# Reshaping a minibinder against a YqiA/YcfP family hydrolase

The starting design was a 63-residue helical minibinder set against a YqiA/YcfP family alpha/beta fold hydrolase from Oceanospirillaceae. All structures and binding effects here were computed, so experiments might show something different.

Target sequence: MKILYLHGLGSSGQSSTVQGLKAAGLEVVAPDYKPQHFTESLQQLAAQVEAEQPDILVGTSMGGYYALKLNERYGLNTLVVNACFDPATLLRHYLRTPAMDYVTNQPILFDQPMLDAFEAVKSSRNSRAQLRAIVGTRDDVINPDAQRQFFRQQGIEWHDVNWGHRVEDIPLLIQHIERVIQSPG

Starting binder: MKSIEELKKHFPKEDVEAVKNANDKEVRAIYKEKGGELYAKSMEKLKLYFQLIKKLHPNLGGI

From the binder's third helix, Arg28 formed a salt bridge with target Asp140, while Tyr31 and Tyr39 rested on target Pro98. From the fourth helix, Phe50 lay against target Met100, Gln106 and Pro107. The binder's tail ended in Ile63, beside target Met100 and Tyr102.

Each candidate was made from, and compared with, the best design so far, called the parent.

## Candidate 1

Aspartate in place of Lys25, with tryptophan in place of Tyr39, was likely a large setback for binding. Lys25 had rested against target Asp140, so the aspartate brought like charges together. The tryptophan kept tyrosine's contacts with target Pro98 and Leu109 and added Arg96 and Thr97, but binder Met43 left target Pro107. Charge repulsion was a plausible cause, though neither replacement was tested alone.

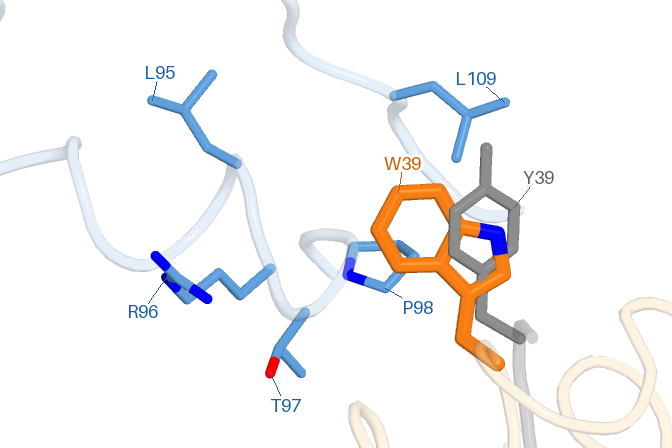
Tryptophan (orange) in place of Tyr39 (gray), with target residues in blue, including Arg96, Pro98 and Leu109. Each close-up shows one of several predicted models, with close polar atoms joined by dashes; the discussion ignores those that don't recur across predictions.

## Candidate 2

With methionine in place of Tyr39 and serine in place of Asn59, predicted affinity stood far below the parent's. The tyrosine had covered target Pro98 and Leu109, and the backbone of Asn59 had hydrogen-bonded to target Arg166. The candidate could not be placed reliably, leaving no new contacts to explain the loss.

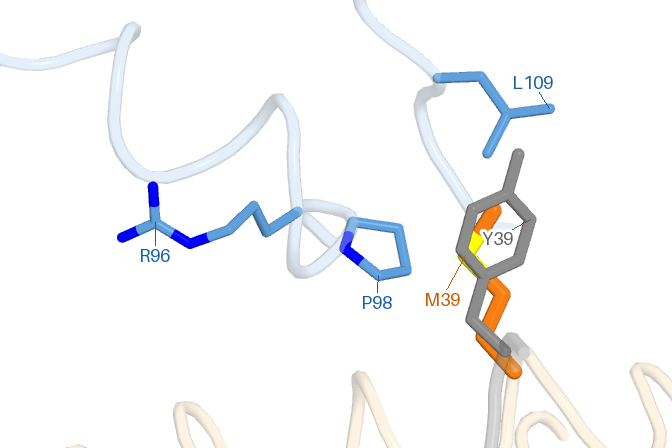
Methionine in place of Tyr39, with target Arg96, Pro98 and Leu109.

## Candidate 3

For glutamate in place of Gly35, predicted affinity went sharply down. The glycine, in the third helix, had only grazed target Thr97, and no dependable binding arrangement emerged for the candidate. There may have been too little room for a long, charged side chain.

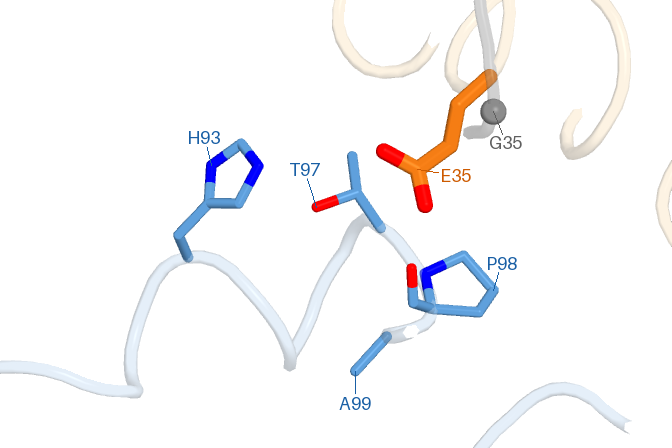
Glutamate in place of Gly35, near target His93, Thr97 and Pro98.

## Candidate 4

On this prediction, isoleucine in place of Phe50 made binding stronger. The isoleucine kept target Met100 and Pro107 and exchanged Gln106 for Asn105. Binder Leu46 gained target Pro107 and binder Met1 reached Asn105, although some contacts disappeared, including the hydrogen bond from binder Lys47 to target Gln106. A compact, branched hydrophobic group may have seated the fourth helix better than the ring did. This candidate became the parent.

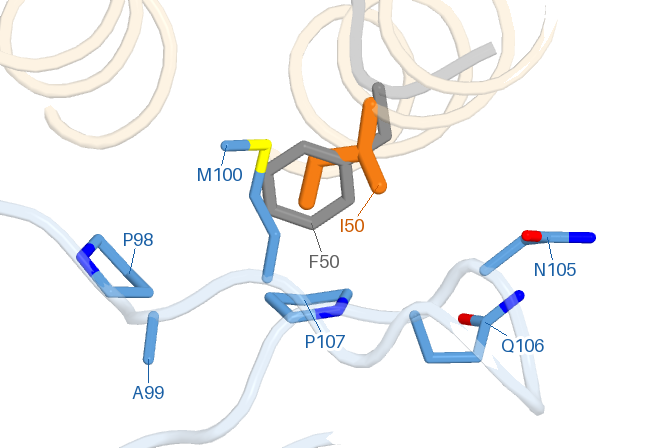
Isoleucine in place of Phe50, among target Met100, Asn105, Gln106 and Pro107.

## Candidate 5

Leucine in place of Ile50, with tyrosine in place of Ile63, was likely a setback. In the new parent, Ile63 had moved into a hydrophobic pocket of target Leu9, Leu91, Tyr94, Val141 and Ile142, with backbone hydrogen bonds to Leu9 and Ser61. The tyrosine lay outside it, just brushing target His165, and binder Asn59 lost its bond to Arg166. Leucine traded target Asn105 back for Gln106. The vacated pocket seemed the likelier cost.

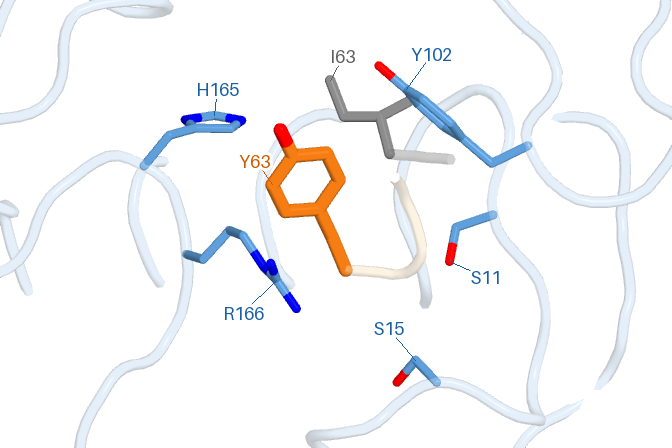
Tyrosine in place of Ile63, near target His165 and Arg166, with the old binder laid onto the new pose.

## Candidate 6

With valine in place of Ile50, computed affinity fell far below the parent's. Valine still touched target Met100 and Pro107, with Gln106 instead of Asn105. Phenylalanine had the same neighbors, so contacts alone did not explain so large a drop. One carbon smaller than isoleucine, valine perhaps underfilled the space.

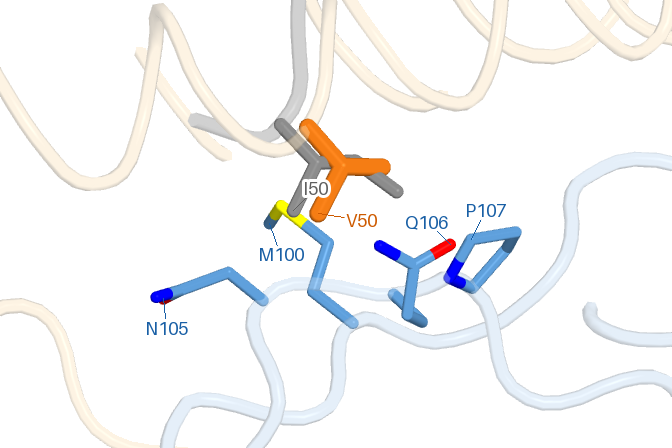
Valine in place of Ile50, with target Met100, Asn105, Gln106 and Pro107.

## Candidate 7

For lysine in place of Leu60 and alanine in place of Ile63, modelled affinity dropped steeply. Leu60 had leaned on target Tyr102 while Ile63 filled the pocket. The candidate's position on the target was uncertain, but giving up both hydrophobic side chains could well have loosened the tail.

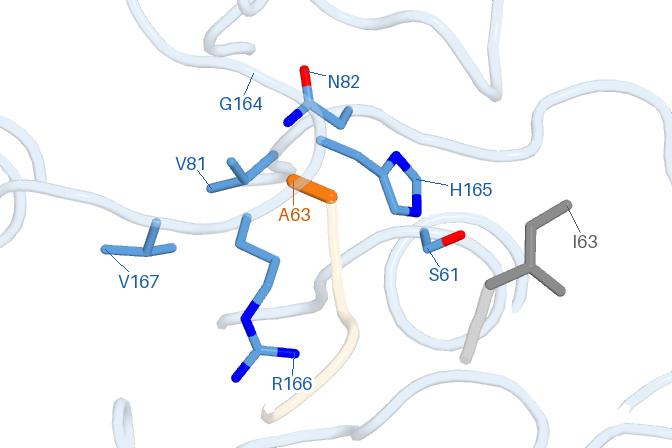
Alanine in place of Ile63, laid onto the parent's pose near target Ser61, His165 and Arg166.

## Candidate 8

Glutamine in place of Arg28, with methionine in place of Ile63, was predicted to weaken binding. Arginine's salt bridge with target Asp140 and its contact with Val141 gave way to a hydrogen bond with Tyr102. Methionine, though hydrophobic, left the pocket and made a backbone hydrogen bond with target Ser16, and binder Asn59 lost Arg166. Either the missing charge pair or the displaced tail could have been responsible.

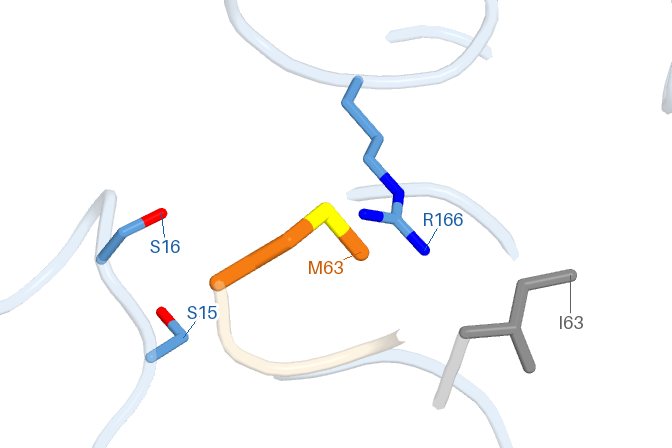
Methionine in place of Ile63, near target Ser15, Ser16 and Arg166, with the old binder laid onto the new pose.

## Candidate 9

Leucine in place of Lys32, with arginine in place of Lys47, was likely a wash. Leucine kept the backbone hydrogen bond to target Thr97 and added packing against Tyr94 and Thr97. Arginine stayed on target Pro107 and hydrogen-bonded to Gln106. Extra contacts thus brought no evident advantage, and the parent was kept.

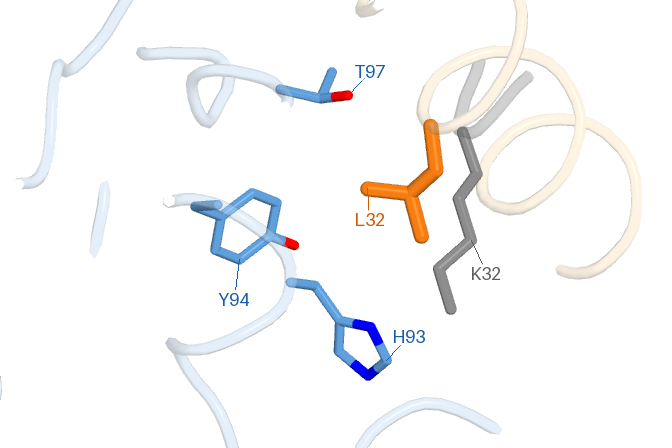
Leucine in place of Lys32, beside target His93, Tyr94 and Thr97.

## Candidate 10

With glutamate in place of Tyr39 and leucine in place of Ile63, expected affinity stood far beneath the parent's. Glutamate retained target Pro98 but lost Leu109. Leucine stayed in the pocket with its backbone bonds intact, missing only target Tyr94. These modest differences did not readily account for the drop, which could have come from the new negative charge, a looser pocket fit or both.

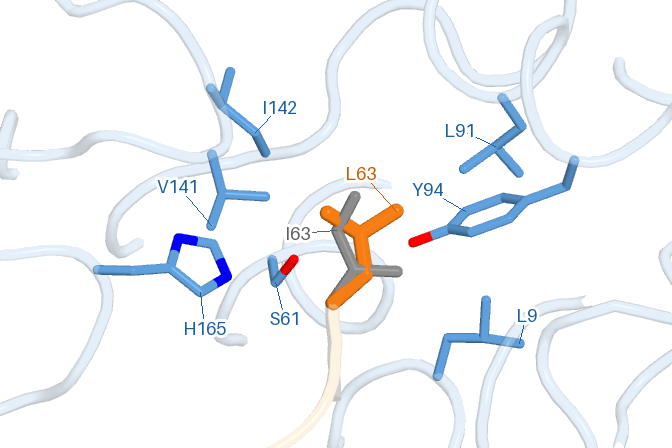
Leucine in place of Ile63, among target Leu9, Leu91, Tyr94, Val141 and Ile142.

## Candidate 11

For leucine in place of Lys32 and lysine in place of Leu60, predicted affinity went far down. No trustworthy pose showed what became of their contacts with target Thr97 and Tyr102, respectively. Leucine at 32 had been tolerated in candidate 9, whereas lysine at 60 had also accompanied the collapse of candidate 7, so suspicion fell on the lysine.

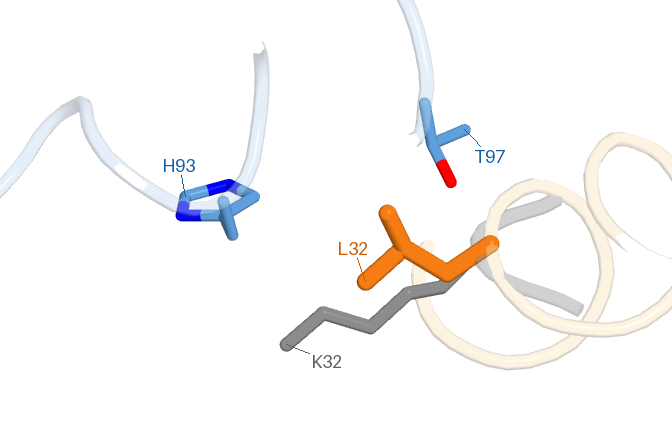
Leucine in place of Lys32, laid onto the parent's pose beside target His93 and Thr97.

## Candidate 12

On this prediction, arginine in place of Tyr39 left binding about the same. Arginine kept target Pro98, gave up Leu109 and hydrogen-bonded to the backbone of Leu95. Binder Lys54 and His57 gained hydrogen bonds to target Asn105 and Tyr102, respectively. Position 39 apparently did not require an aromatic ring. The parent was unchanged.

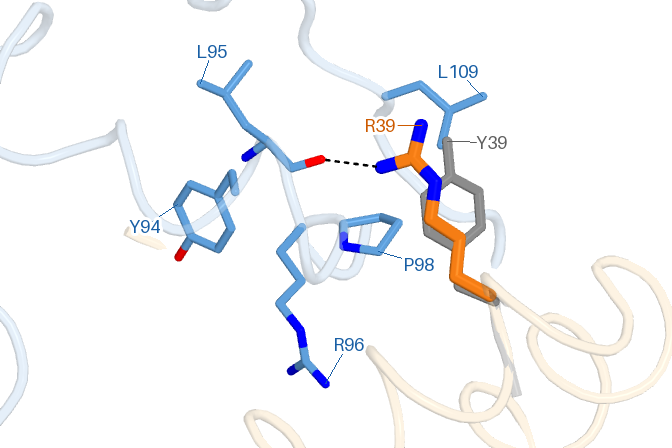
Arginine in place of Tyr39, with target Leu95, Pro98 and Leu109.

## Candidate 13

Alanine in place of Gly36, with glutamine in place of Gly62, was likely an improvement. Like the glycine before it, alanine only skimmed target Thr97, but it may have steadied the third helix, since alanine favors helices. Gly62 had scarcely met target Leu9 and His165, whereas glutamine lay against Ser11 and Tyr102 and made a backbone hydrogen bond to His165. Binder Asp24 also gained a salt bridge with target Arg166. The two contributions could not be separated, and both replacements entered the new parent.

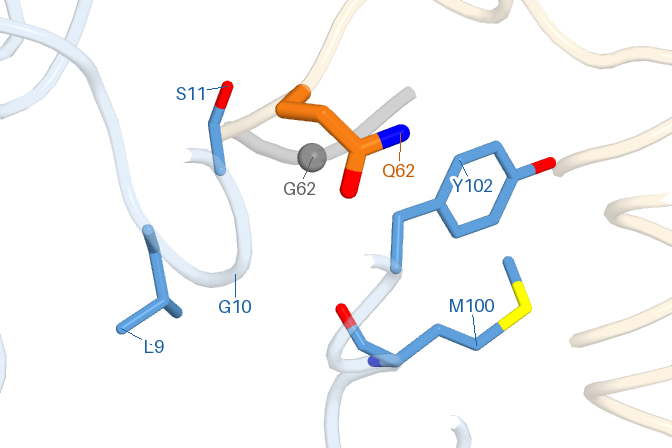
Glutamine in place of Gly62, near target Leu9, Ser11 and Tyr102.

## Candidate 14

With phenylalanine in place of Tyr39 and aspartate in place of Leu60, modelled affinity was far lower than the parent's. Phenylalanine preserved target Pro98 and Leu109 and added Arg96. Aspartate abandoned target Tyr102 for Ser15 and Ser16, while binder Met43 and Leu46 lost target Pro107. Although not isolated, the change at 60 again suggested that a charge was a poor substitute for leucine.

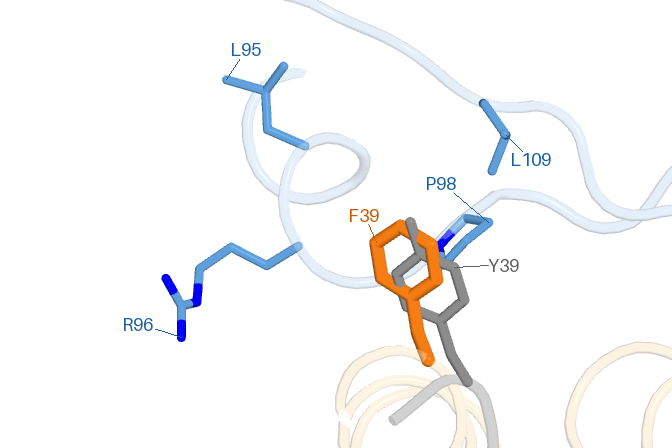
Phenylalanine in place of Tyr39, with target Arg96, Pro98 and Leu109.

## Candidate 15

For aspartate in place of Asn59, computed affinity stayed essentially flat. Both residues hydrogen-bonded to target Arg166 through the backbone, and the added negative charge formed no salt bridge, which may explain the indifference. The parent kept its asparagine.

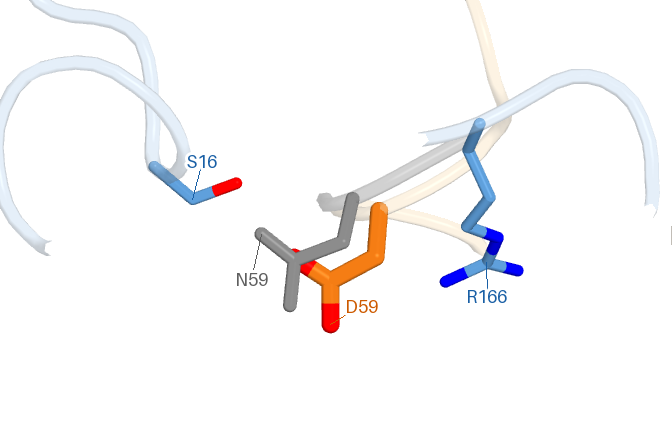
Aspartate in place of Asn59, near target Ser16 and Arg166.

## Candidate 16

Arginine in place of Lys32, with lysine in place of Tyr39, was predicted to strengthen binding. In this parent Lys32 had only brushed target Thr97; arginine lay along His93, hydrogen-bonded to it and made a backbone bond to Thr97. Lysine at 39 kept target Pro98 but lost Leu109. Binder Glu33 gained a salt bridge with target Arg96, and Ala36 settled against that residue, while binder Asp24 lost its bridge to Arg166. A closer fit of the third helix may have outweighed the losses, though neither replacement could be credited alone. Both were kept.

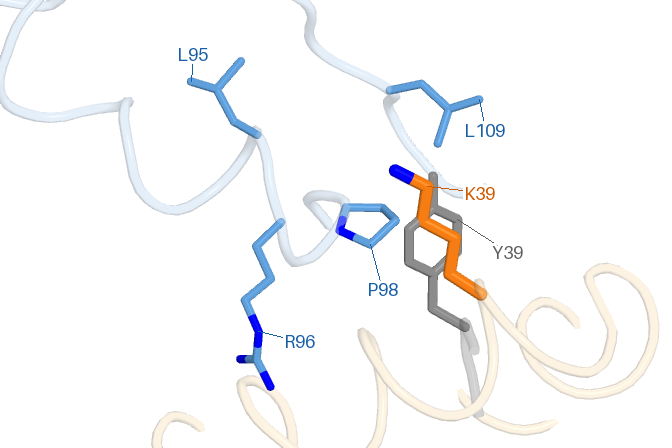
Lysine in place of Tyr39, with target Leu95, Arg96, Pro98 and Leu109.

## What the predictions favored

Candidate 16 was the best design, carrying Arg32, Ala36, Lys39, Ile50 and Gln62. Its interface was modelled with confidence, and its predicted binding was far stronger than the starting design's.

Final binder: MKSIEELKKHFPKEDVEAVKNANDKEVRAIYREKGAELKAKSMEKLKLYIQLIKKLHPNLGQI

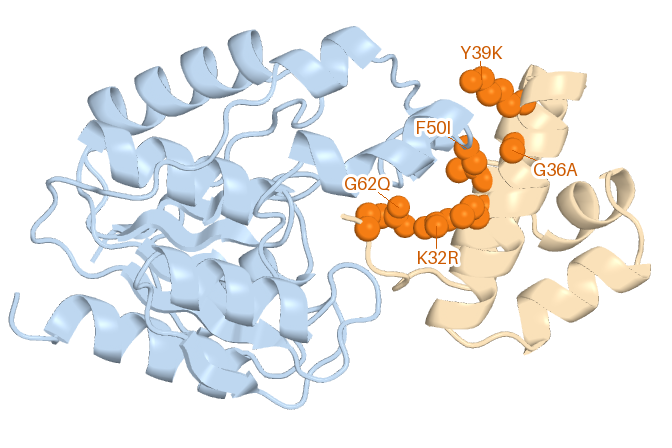
The final complex, with the target pale blue, the binder pale orange and side chains that differ from the start as orange spheres.

The predictions favored hydrophobic side chains of a particular shape: isoleucine at binder position 50 against target Met100 and Pro107, leucine at 60 on target Tyr102, and isoleucine at 63 in the pocket around target Leu9, Leu91, Tyr94, Val141 and Ile142. The evidence was clearest at 50, since 60 and 63 were only changed alongside other positions.

Along the third helix, they favored keeping Lys25 and Arg28 by target Asp140, and Tyr31 and Glu33 by target Pro98 and Arg96, respectively. Arginine at 32, facing target His93, was favored together with lysine at 39, over Pro98. Alanine at 36 was likewise favored together with glutamine at 62, in the tail.

The clearest replacements to avoid were glutamate at 35 and valine at 50, each heavily penalized on its own. With less certainty, the predictions also argued against an acid facing target Asp140, a charge at binder position 60, and any departure from isoleucine at 63.